The starting design was an antibody Fv set against a largely helical patch of an archaeal peroxiredoxin. Every structure and binding outcome described here came from computation, not experiment.

Target sequence: MGEKGISIVISTGTEEKMVMLGVLSQTAVNLGMPLRVFITGTAIPLFLKDGYTKQPVVPAGFEGFMKELREGLIKVKFQGWHELLQNSVKDGDAKVYACSLMSSALNLQKKDFDPIVEDIVGATNFMIQSAENQIIML

Starting design: VH: EVQLVQSGAEVKKPGSSVKVSCKASGGDFRKGAISWVRQAPGQGLEWMGAIYLKSGRTNYAQKFQGRVTITADESTSTAYMELSSLRSEDTAVYYCARIVVKYFRLEYWGQGTLVTVSS VL: NFMLTQPHSVSESPGKTVTISCTRSSGSIGDNEVQWYQQRPGSAPTTVIYENSKRPSGVPDRFSGSIDSSSNSASLTISGLKTEDEADYYCQSSEELQIYIVFGGGTKLTVL

Here is the predicted structure of the unmutated complex.
Amino acid sequence: MGEKGISIVISTGTEEKMVMLGVLSQTAVNLGMPLRVFITGTAIPLFLKDGYTKQPVVPAGFEGFMKELREGLIKVKFQGWHELLQNSVKDGDAKVYACSLMSSALNLQKKDFDPIVEDIVGATNFMIQSAENQIIML
Amino acid sequence: EVQLVQSGAEVKKPGSSVKVSCKASGGDFRKGAISWVRQAPGQGLEWMGAIYLKSGRTNYAQKFQGRVTITADESTSTAYMELSSLRSEDTAVYYCARIVVKYFRLEYWGQGTLVTVSS
Amino acid sequence: NFMLTQPHSVSESPGKTVTISCTRSSGSIGDNEVQWYQQRPGSAPTTVIYENSKRPSGVPDRFSGSIDSSSNSASLTISGLKTEDEADYYCQSSEELQIYIVFGGGTKLTVL
């Protein structure tokens, strides 16, 4: 259990996916599992400097539901995905990486990312790091 | 293999503070957390709070919020619990316990430190 | 937050079986793993069950643990009771995302 970890690919920056990222990350660390996160797709803007303060993607036709979800999360005092992920990195064996392909396509360098992003890596490097891990696609 | 040795018994006056130490040996001090648990005479176990050893981040039971401070010093492998504004009902044995990260269980316990609060 | 409720005391004869309950007040007993601790007078607690039903090395197999979602409770079962089993027993659970530990009130086991 402690040697096998969790790898999470986060490709969609909708609020419910970011919530699950935070929850699963903290849970993995609480279980003593190594955690590796790969950021790609529409999640990338949320991981730029101050990106966590920006509104997540709202799918067309889901505006009402996403409002309801946000209000519900406040009611239950949900801690927030960014804080949970920061705590995971601080408290455990957790590393967060940005996708090299997407970073190149968007002309991004490591300095453009939130400090919780360890490095920009390619999919090959991430898959090698993930060889003994369960892989979760969000 | 992991051992936790606590500081000796203390007698305190109401309104004062007490600081109990918990020295860890064995294992990697930075892994996991240390929790503080007290037990008043004839009473059950009461969780006070914990500190994540890698980050220094703390979480406290609501009952003790504002009166308890938990710290750790990696260089000496020692955690501390300070309880302020002591009252007679704070008379108890205070335990430190090592949390193995998995499932928040208290796997290794210190021997306990009796703190007596009396005028 | 939630509470864990245990009976104040239980007693049973040597060789018999006793079960100590631990009922969770809100949320589900399955939301996190349950531990059980044994404490003898003057000593620190020691783990007898972790992860609902697992025994640490050195704990006899006559100690067993289980959970029951229908009653929202955990149970510690001790079979083949010995006089050395006379102790206080505490269940423990926690909040899921942060370290926030909850103990049951404790159960005094008397072996008569």

Numbering is sequential along each chain and follows no antibody scheme. Binder residues are marked VH or VL; unmarked residues belong to the target.

CDR-H2 gathered around target Asp91, which touched VH Tyr52, hydrogen-bonded to VH Ser55 and formed a salt bridge with VH Arg57. VH Lys54 bonded to the Gly92 backbone, while CDR-H3 lay over Asn30 and Leu31. In CDR-L3, VL Leu97 rested against Val23, Gln26 and Leu84, the backbones of VL Glu96 and VL Leu97 bonded to Asn30, and VL Gln98 bonded to Gln79. Each round mutated the best design so far, called the working design.

Round 1 introduced VH Val101Asn + VH Phe104Val + VL Leu97Asn + VL Gln98Ser, and the predicted grip on the target loosened greatly. The original residues had covered Asn30, met the Val23 and Leu84 patch and bonded to Gln79. The variant could not be placed reliably. Loss of nonpolar surface was a plausible cause, but no single mutation could be blamed.

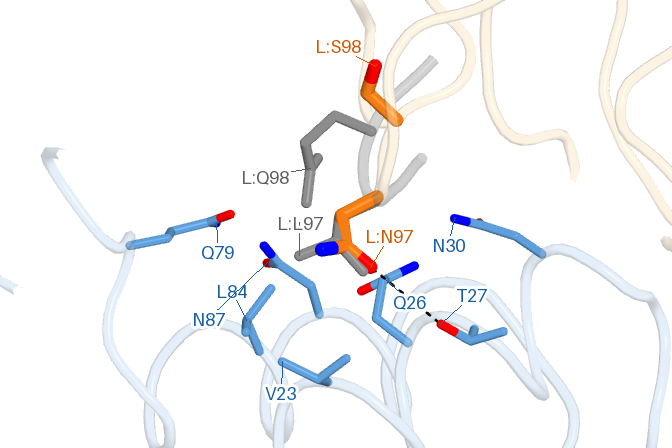
VL Leu97Asn + VL Gln98Ser near target Val23, Gln26, Gln79 and Leu84, with old side chains gray, new ones orange and target residues blue. In every panel, a dashed line is a polar contact in that particular model; the discussion ignores those that don't recur across predictions.

In round 2, VH Tyr103Gly probably left the binder holding about as tightly, by the model's estimate. The ring had leaned on Leu31, which glycine only grazed, and the VL Glu96 backbone bond to Asn30 disappeared. These contacts apparently added little in this setting. The starting design was retained.

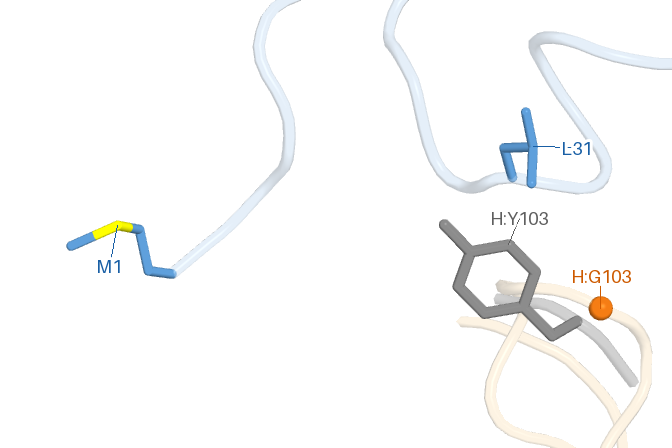
VH Tyr103Gly beside target Met1 and Leu31.

The round 3 variant, VH Tyr52Lys + VH Ser55Ala + VL Leu97Tyr, was predicted to be a weaker binder than the working design. No dependable structure emerged. Alanine lacked the hydroxyl that had bonded to Asp91, and tyrosine may have been too bulky for the leucine's site. Any benefit from a lysine near Asp91 did not show through.

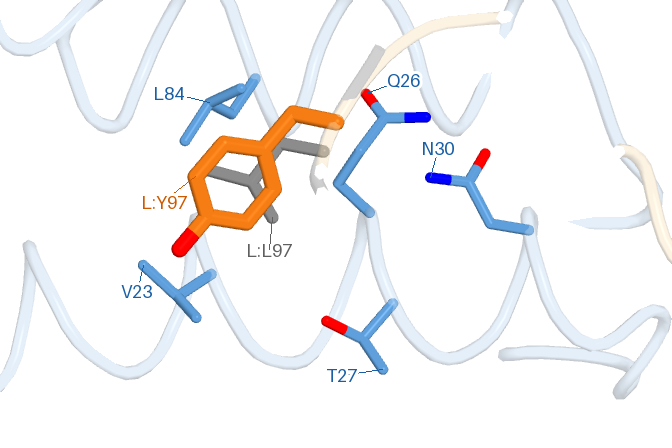
VL Leu97Tyr among target Val23, Gln26, Asn30 and Leu84.

For VL Leu97Asn alone, in round 4, the model expected binding to fall sharply, and it gave no trustworthy placement. Asparagine is close to leucine in size, but its amide is costly to bury against nonpolar side chains such as Val23 and Leu84. This suggested that the leucine was a hydrophobic anchor, whose loss could have sufficed to explain round 1.

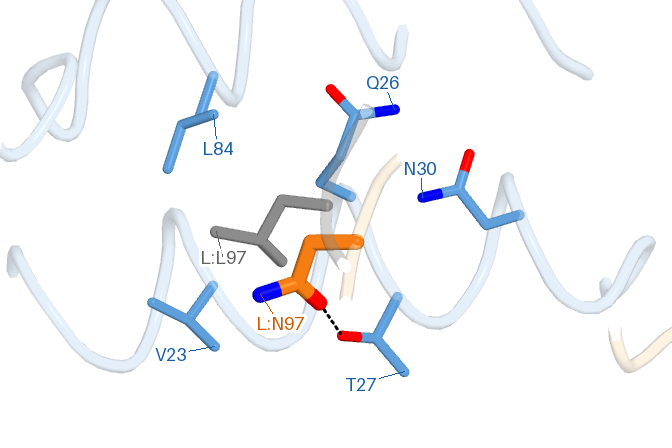
VL Leu97Asn with target Val23, Gln26, Thr27 and Leu84.

Round 5 compared VL Ile101Leu with the working design, and the computed outcome was positive for binding. Neither isomer kept steady contact with the target. Elsewhere, however, VH Tyr103 gained a backbone-to-backbone hydrogen bond with Asn30 and a bond to the Asp91 backbone. The effect seemed indirect, perhaps a shift in how the CDR3 loops settled together. This variant became the working design.

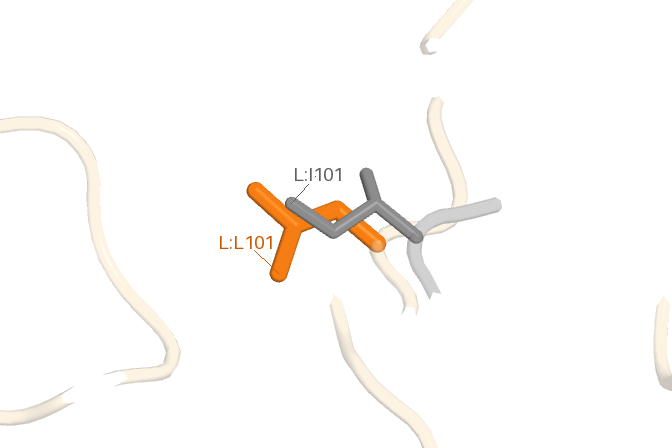
VL Ile101Leu, with no target residue near enough to be drawn.

When VH Tyr52Phe + VH Lys54Tyr + VH Ser55Thr was introduced in round 6, predicted binding declined steeply. The old residues had engaged Lys90, Asp91 and the Gly92 backbone; the new arrangement was uncertain. Although two of the substitutions were conservative, the set removed a positive charge and added bulk near Asp91, and either change might have hurt.

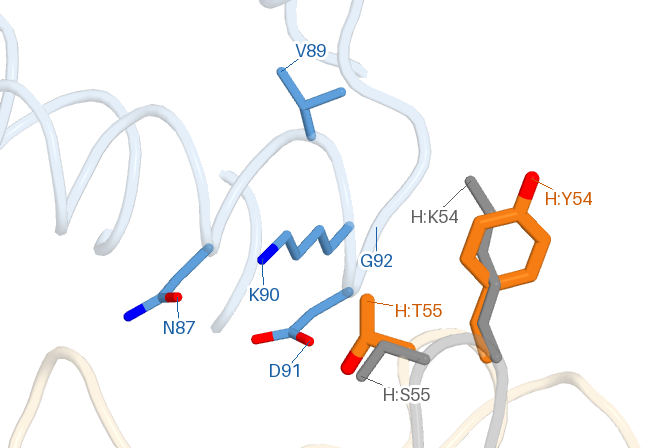
VH Lys54Tyr + VH Ser55Thr, laid onto the earlier design's pose, near target Lys90, Asp91 and Gly92.

Round 7 repeated VH Tyr103Gly, now alongside VL Leu101, and the modelled grip loosened. In this background the tyrosine had pressed against Val29 and Asn30 and bonded to the Asn30 and Asp91 backbones. Glycine merely brushed Leu31, and VL Glu96 lost its bond to Asn30, although VH Lys54 gained contact with Gly92. The mutation presumably cost more than in round 2 because the tyrosine now did more.

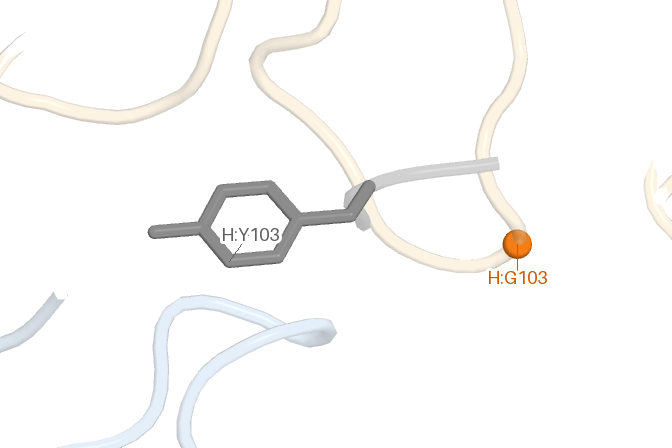
VH Tyr103Gly, with the old binder laid onto the new pose and no target residue close enough to draw.

In round 8, VH Lys102Arg + VH Tyr103Arg + VH Phe104Met probably left the binder less tightly bound, according to the prediction. VH Arg102 stayed on Leu31, and VH Arg103 kept the tyrosine's hydrogen bonds but lay against Asp91 instead of Val29 and Asn30. VH Met104 touched Asn30, whereas the phenylalanine had touched Leu31. Lost aromatic packing may have contributed, as may the loss of the VL Glu96 bond to Asn30.

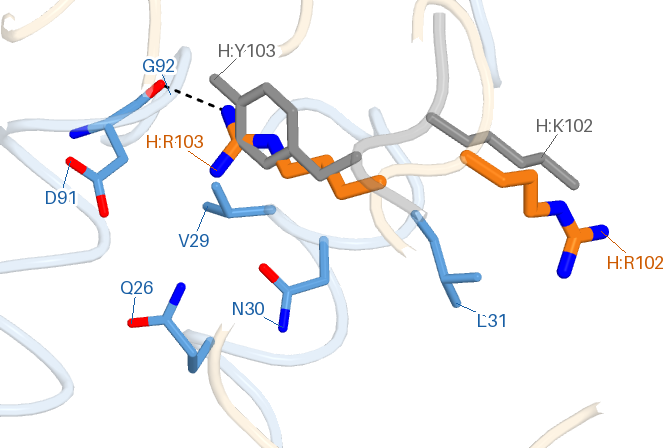
VH Tyr103Arg + VH Lys102Arg near target Val29, Asn30, Leu31 and Asp91.

Set against the working design, the round 9 variant, VH Tyr52Phe + VH Arg57Gln + VH Tyr103Asn + VL Gln98Leu, was a far weaker predicted binder. Its position on the target was unresolved. Glutamine could not reproduce the arginine's salt bridge to Asp91, leucine had no polar group for Gln79, and asparagine offered less surface to Val29 and Asn30. These possible costs could not be separated.

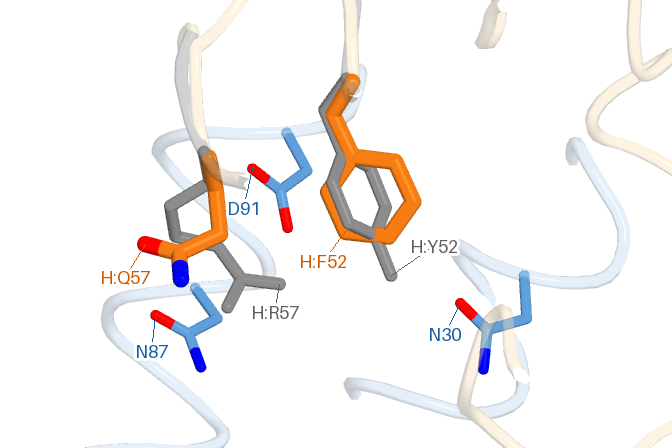
VH Arg57Gln + VH Tyr52Phe, laid onto the earlier design's pose, with target Asn30, Asn87 and Asp91.

For VH Ile34Met + VH Tyr52Arg + VH Tyr103Gly, in round 10, the model expected binding to rise. Where tyrosine had simply rested on Asp91, VH Arg52 added a salt bridge to it and a hydrogen bond to Asn30. VH Gly103 kept only the backbone bond with Asn30, VL Glu96 lost its own, and VH position 34 still made no steady contact. Since the glycine alone had never helped, the arginine was the likeliest source of the gain, though it was not tested separately. All three mutations were carried forward.

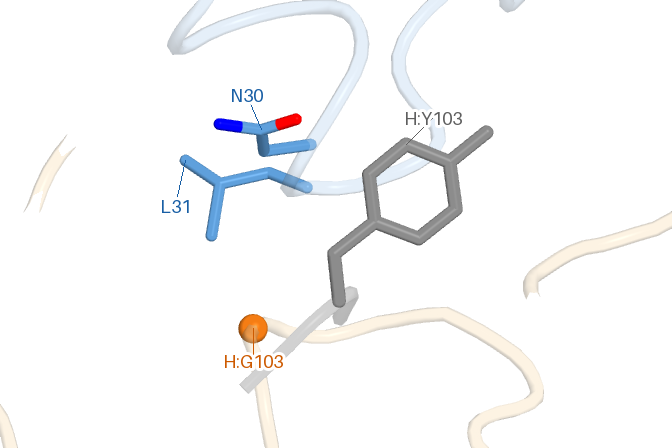
VH Tyr103Gly near target Asn30 and Leu31, with the old binder laid onto the new pose.

Round 11 brought VH Lys31Tyr + VH Lys54Trp + VH Arg57Gln + VH Gly103Lys, and the computed grip slackened severely. No reliable complex was obtained. VH Lys31 had made no steady contact, but VH Lys54 and VH Arg57 had held Gly92 and Asp91, and their neutral replacements probably suited that acidic site poorly. Lysine at VH position 103 might also have disturbed the backbone bond with Asn30.

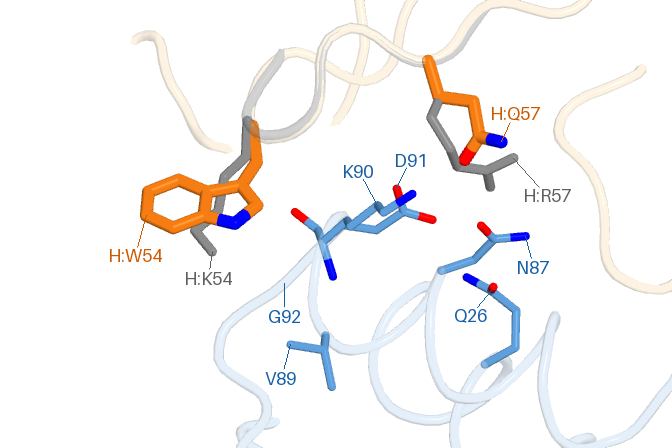
VH Lys54Trp + VH Arg57Gln, laid onto the earlier design's pose, beside target Asn87, Asp91 and Gly92.

When round 12 put VH Arg52Ser + VH Ser55Leu + VH Arg57Asn into the working design, modelled binding declined heavily. The mutations removed the arginines paired with Asp91 and the hydroxyl bonded to it, and the variant found no clear docking position. Serine and asparagine, being short and uncharged, were presumably poor substitutes around a carboxylate, and the leucine side chain could offer it no hydrogen bond.

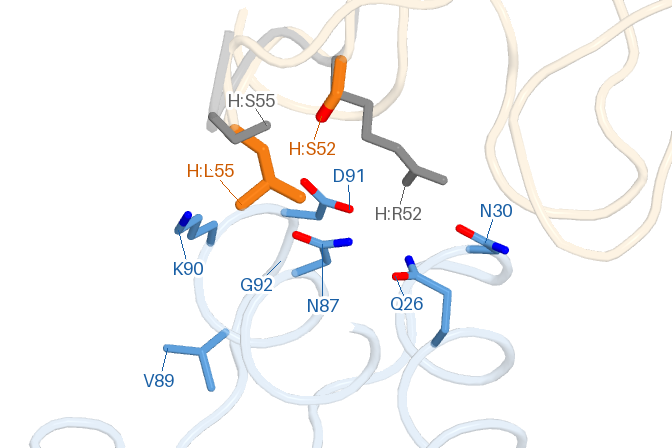
VH Ser55Leu + VH Arg52Ser, laid onto the earlier design's pose, near target Asn30, Lys90 and Asp91.

With VH Arg52Tyr + VH Val101Ala + VH Gly103Tyr + VH Phe104Tyr, in round 13, the predicted grip loosened. VH Tyr52 still bonded to Asn30 but could not form the Asp91 salt bridge. The restored VH Tyr103 only skimmed the target, without the backbone bond, and VH position 101 stayed marginal. VL Leu97 also lost contact with Gln26. A new bond from VH Tyr104 to Asn30 evidently did not make up the difference.

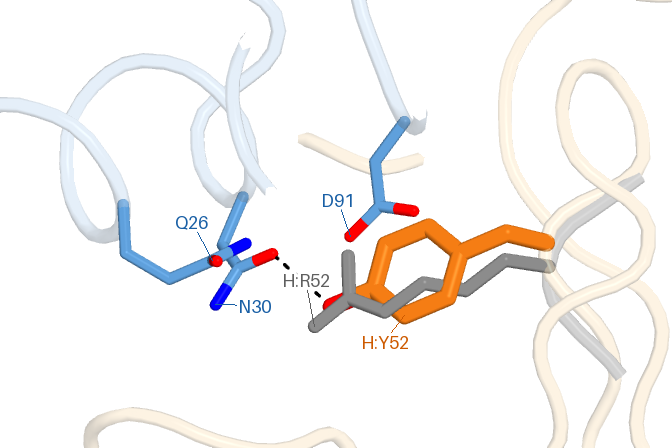
VH Arg52Tyr with target Gln26, Asn30 and Asp91.

In round 14, VH Arg52Tyr + VH Lys102Arg + VH Phe104His was predicted to leave the binder much less tightly bound. The salt bridge from VH position 52, the VH Gly103 backbone bond and the VL Leu97 contact with Gln26 all disappeared. VH His104 hardly reached Asn30, and VH Arg102 only grazed Leu31. Together with round 13, this supported a role for VH Arg52 without isolating it.

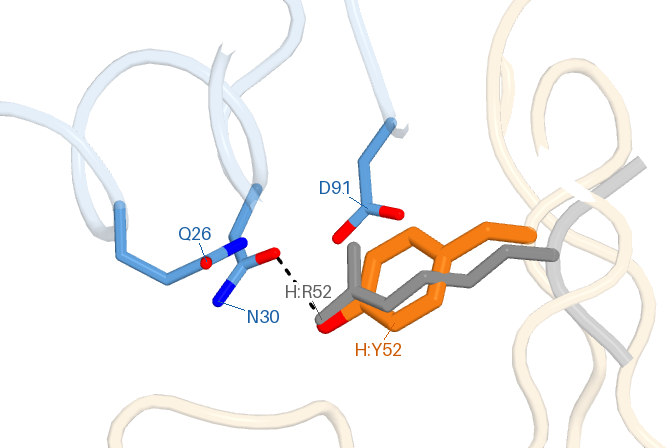
VH Arg52Tyr in this variant, beside target Gln26, Asn30 and Asp91.

The round 15 variant, VH Lys102Arg + VH Gly103Ser + VH Phe104Tyr, was computed to be a much weaker binder than the working design. VH Arg102 gained a backbone bond with Leu31 and VH Tyr104 a hydrogen bond to Asn30, while VH Ser103 lost the glycine's backbone bond with Asn30. These contacts did not explain so large a drop.

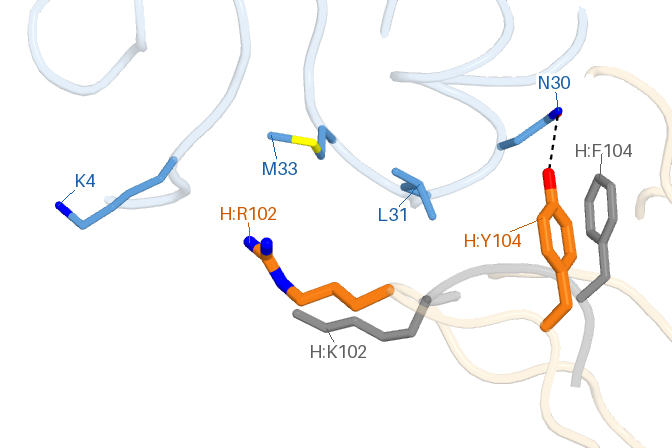
VH Lys102Arg + VH Phe104Tyr near target Lys4, Asn30, Leu31 and Met33.

For VH Val101Arg + VH Lys102Arg + VH Glu107Gln + VL Ile99Leu, in round 16, the model expected binding to rise. Valine had scarcely met Leu31 and Gly32, whereas the longer VH Arg101 reached Glu3 and formed a salt bridge. VH Arg102 bonded backbone to backbone with Leu31, VH Gly103 lost its bond with Asn30, and VH Lys54 gained one to the Val89 backbone. Neither VH Gln107 nor VL Leu99 made steady contact. Because round 15 had shown the same exchange of CDR-H3 backbone bonds, the new salt bridge was the more plausible explanation, though an unproven one. All four mutations entered the working design.

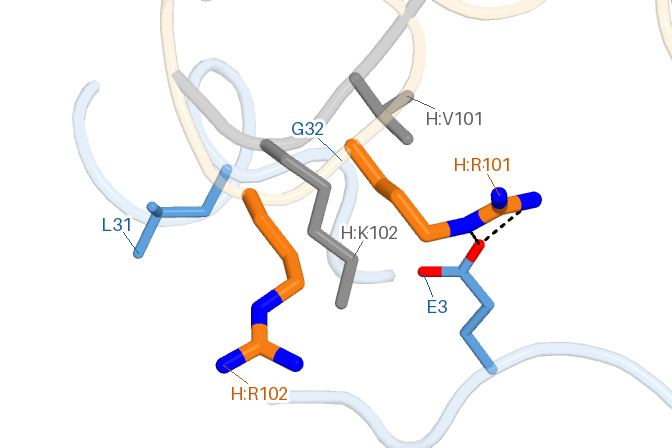
VH Val101Arg + VH Lys102Arg with target Glu3, Leu31 and Gly32.

Round 17 compared VH Lys54Ser + VH Arg101Ile + VH Gly103Lys with the working design, and the computed outcome was strongly negative for binding. The structure was too uncertain to assign contacts. Serine was probably too short to reach the Val89 and Gly92 backbones, and isoleucine could not pair with Glu3. Lysine also added bulk where glycine had only brushed Asn30 and Leu31.

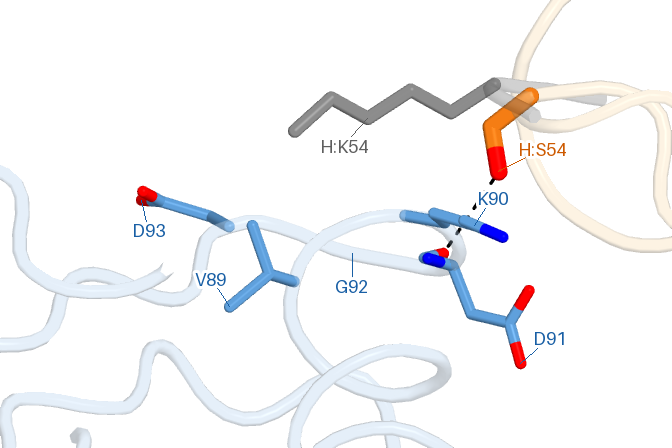
VH Lys54Ser beside target Val89, Lys90, Asp91, Gly92 and Asp93.

The best design overall was that of round 16, which had a confidently modelled interface and was predicted to bind far better than the start. It carried VH Ile34Met + VH Tyr52Arg + VH Val101Arg + VH Lys102Arg + VH Tyr103Gly + VH Glu107Gln + VL Ile99Leu + VL Ile101Leu.

Final design: VH: EVQLVQSGAEVKKPGSSVKVSCKASGGDFRKGAMSWVRQAPGQGLEWMGAIRLKSGRTNYAQKFQGRVTITADESTSTAYMELSSLRSEDTAVYYCARIVRRGFRLQYWGQGTLVTVSS VL: NFMLTQPHSVSESPGKTVTISCTRSSGSIGDNEVQWYQQRPGSAPTTVIYENSKRPSGVPDRFSGSIDSSSNSASLTISGLKTEDEADYYCQSSEELQLYLVFGGGTKLTVL

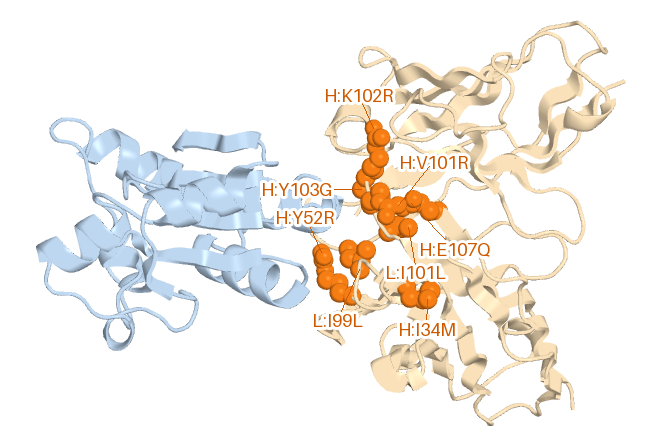
The whole final complex, with the target pale blue, the binder pale orange and side chains that differ from the start as orange spheres.

Overall, the predictions favored long, positively charged side chains facing the target's acidic residues, together with a hydrophobic anchor. Around Asp91 this meant arginines at VH positions 52 and 57, a small hydrogen-bond donor in VH Ser55, and VH Lys54 reaching the neighboring backbone. At Glu3 it meant VH Arg101, joined in the final model by a salt bridge from VH Lys31. These preferences were inferred from combined mutations. Single mutations gave firmer support to VL Leu97, the anchor against Val23, Gln26 and Leu84, and to VL Leu101, which seemed to act indirectly.

Over Asn30 and Leu31, the favored designs used backbone hydrogen bonds and kept VH Phe104, while VH position 103 took tyrosine or glycine depending on the background. The predictions argued against a polar replacement for VL Leu97, against removing positive charge near Asp91 or Glu3, and against combinations that replaced VH Ser55 or VH Phe104, even when a new hydrogen bond appeared.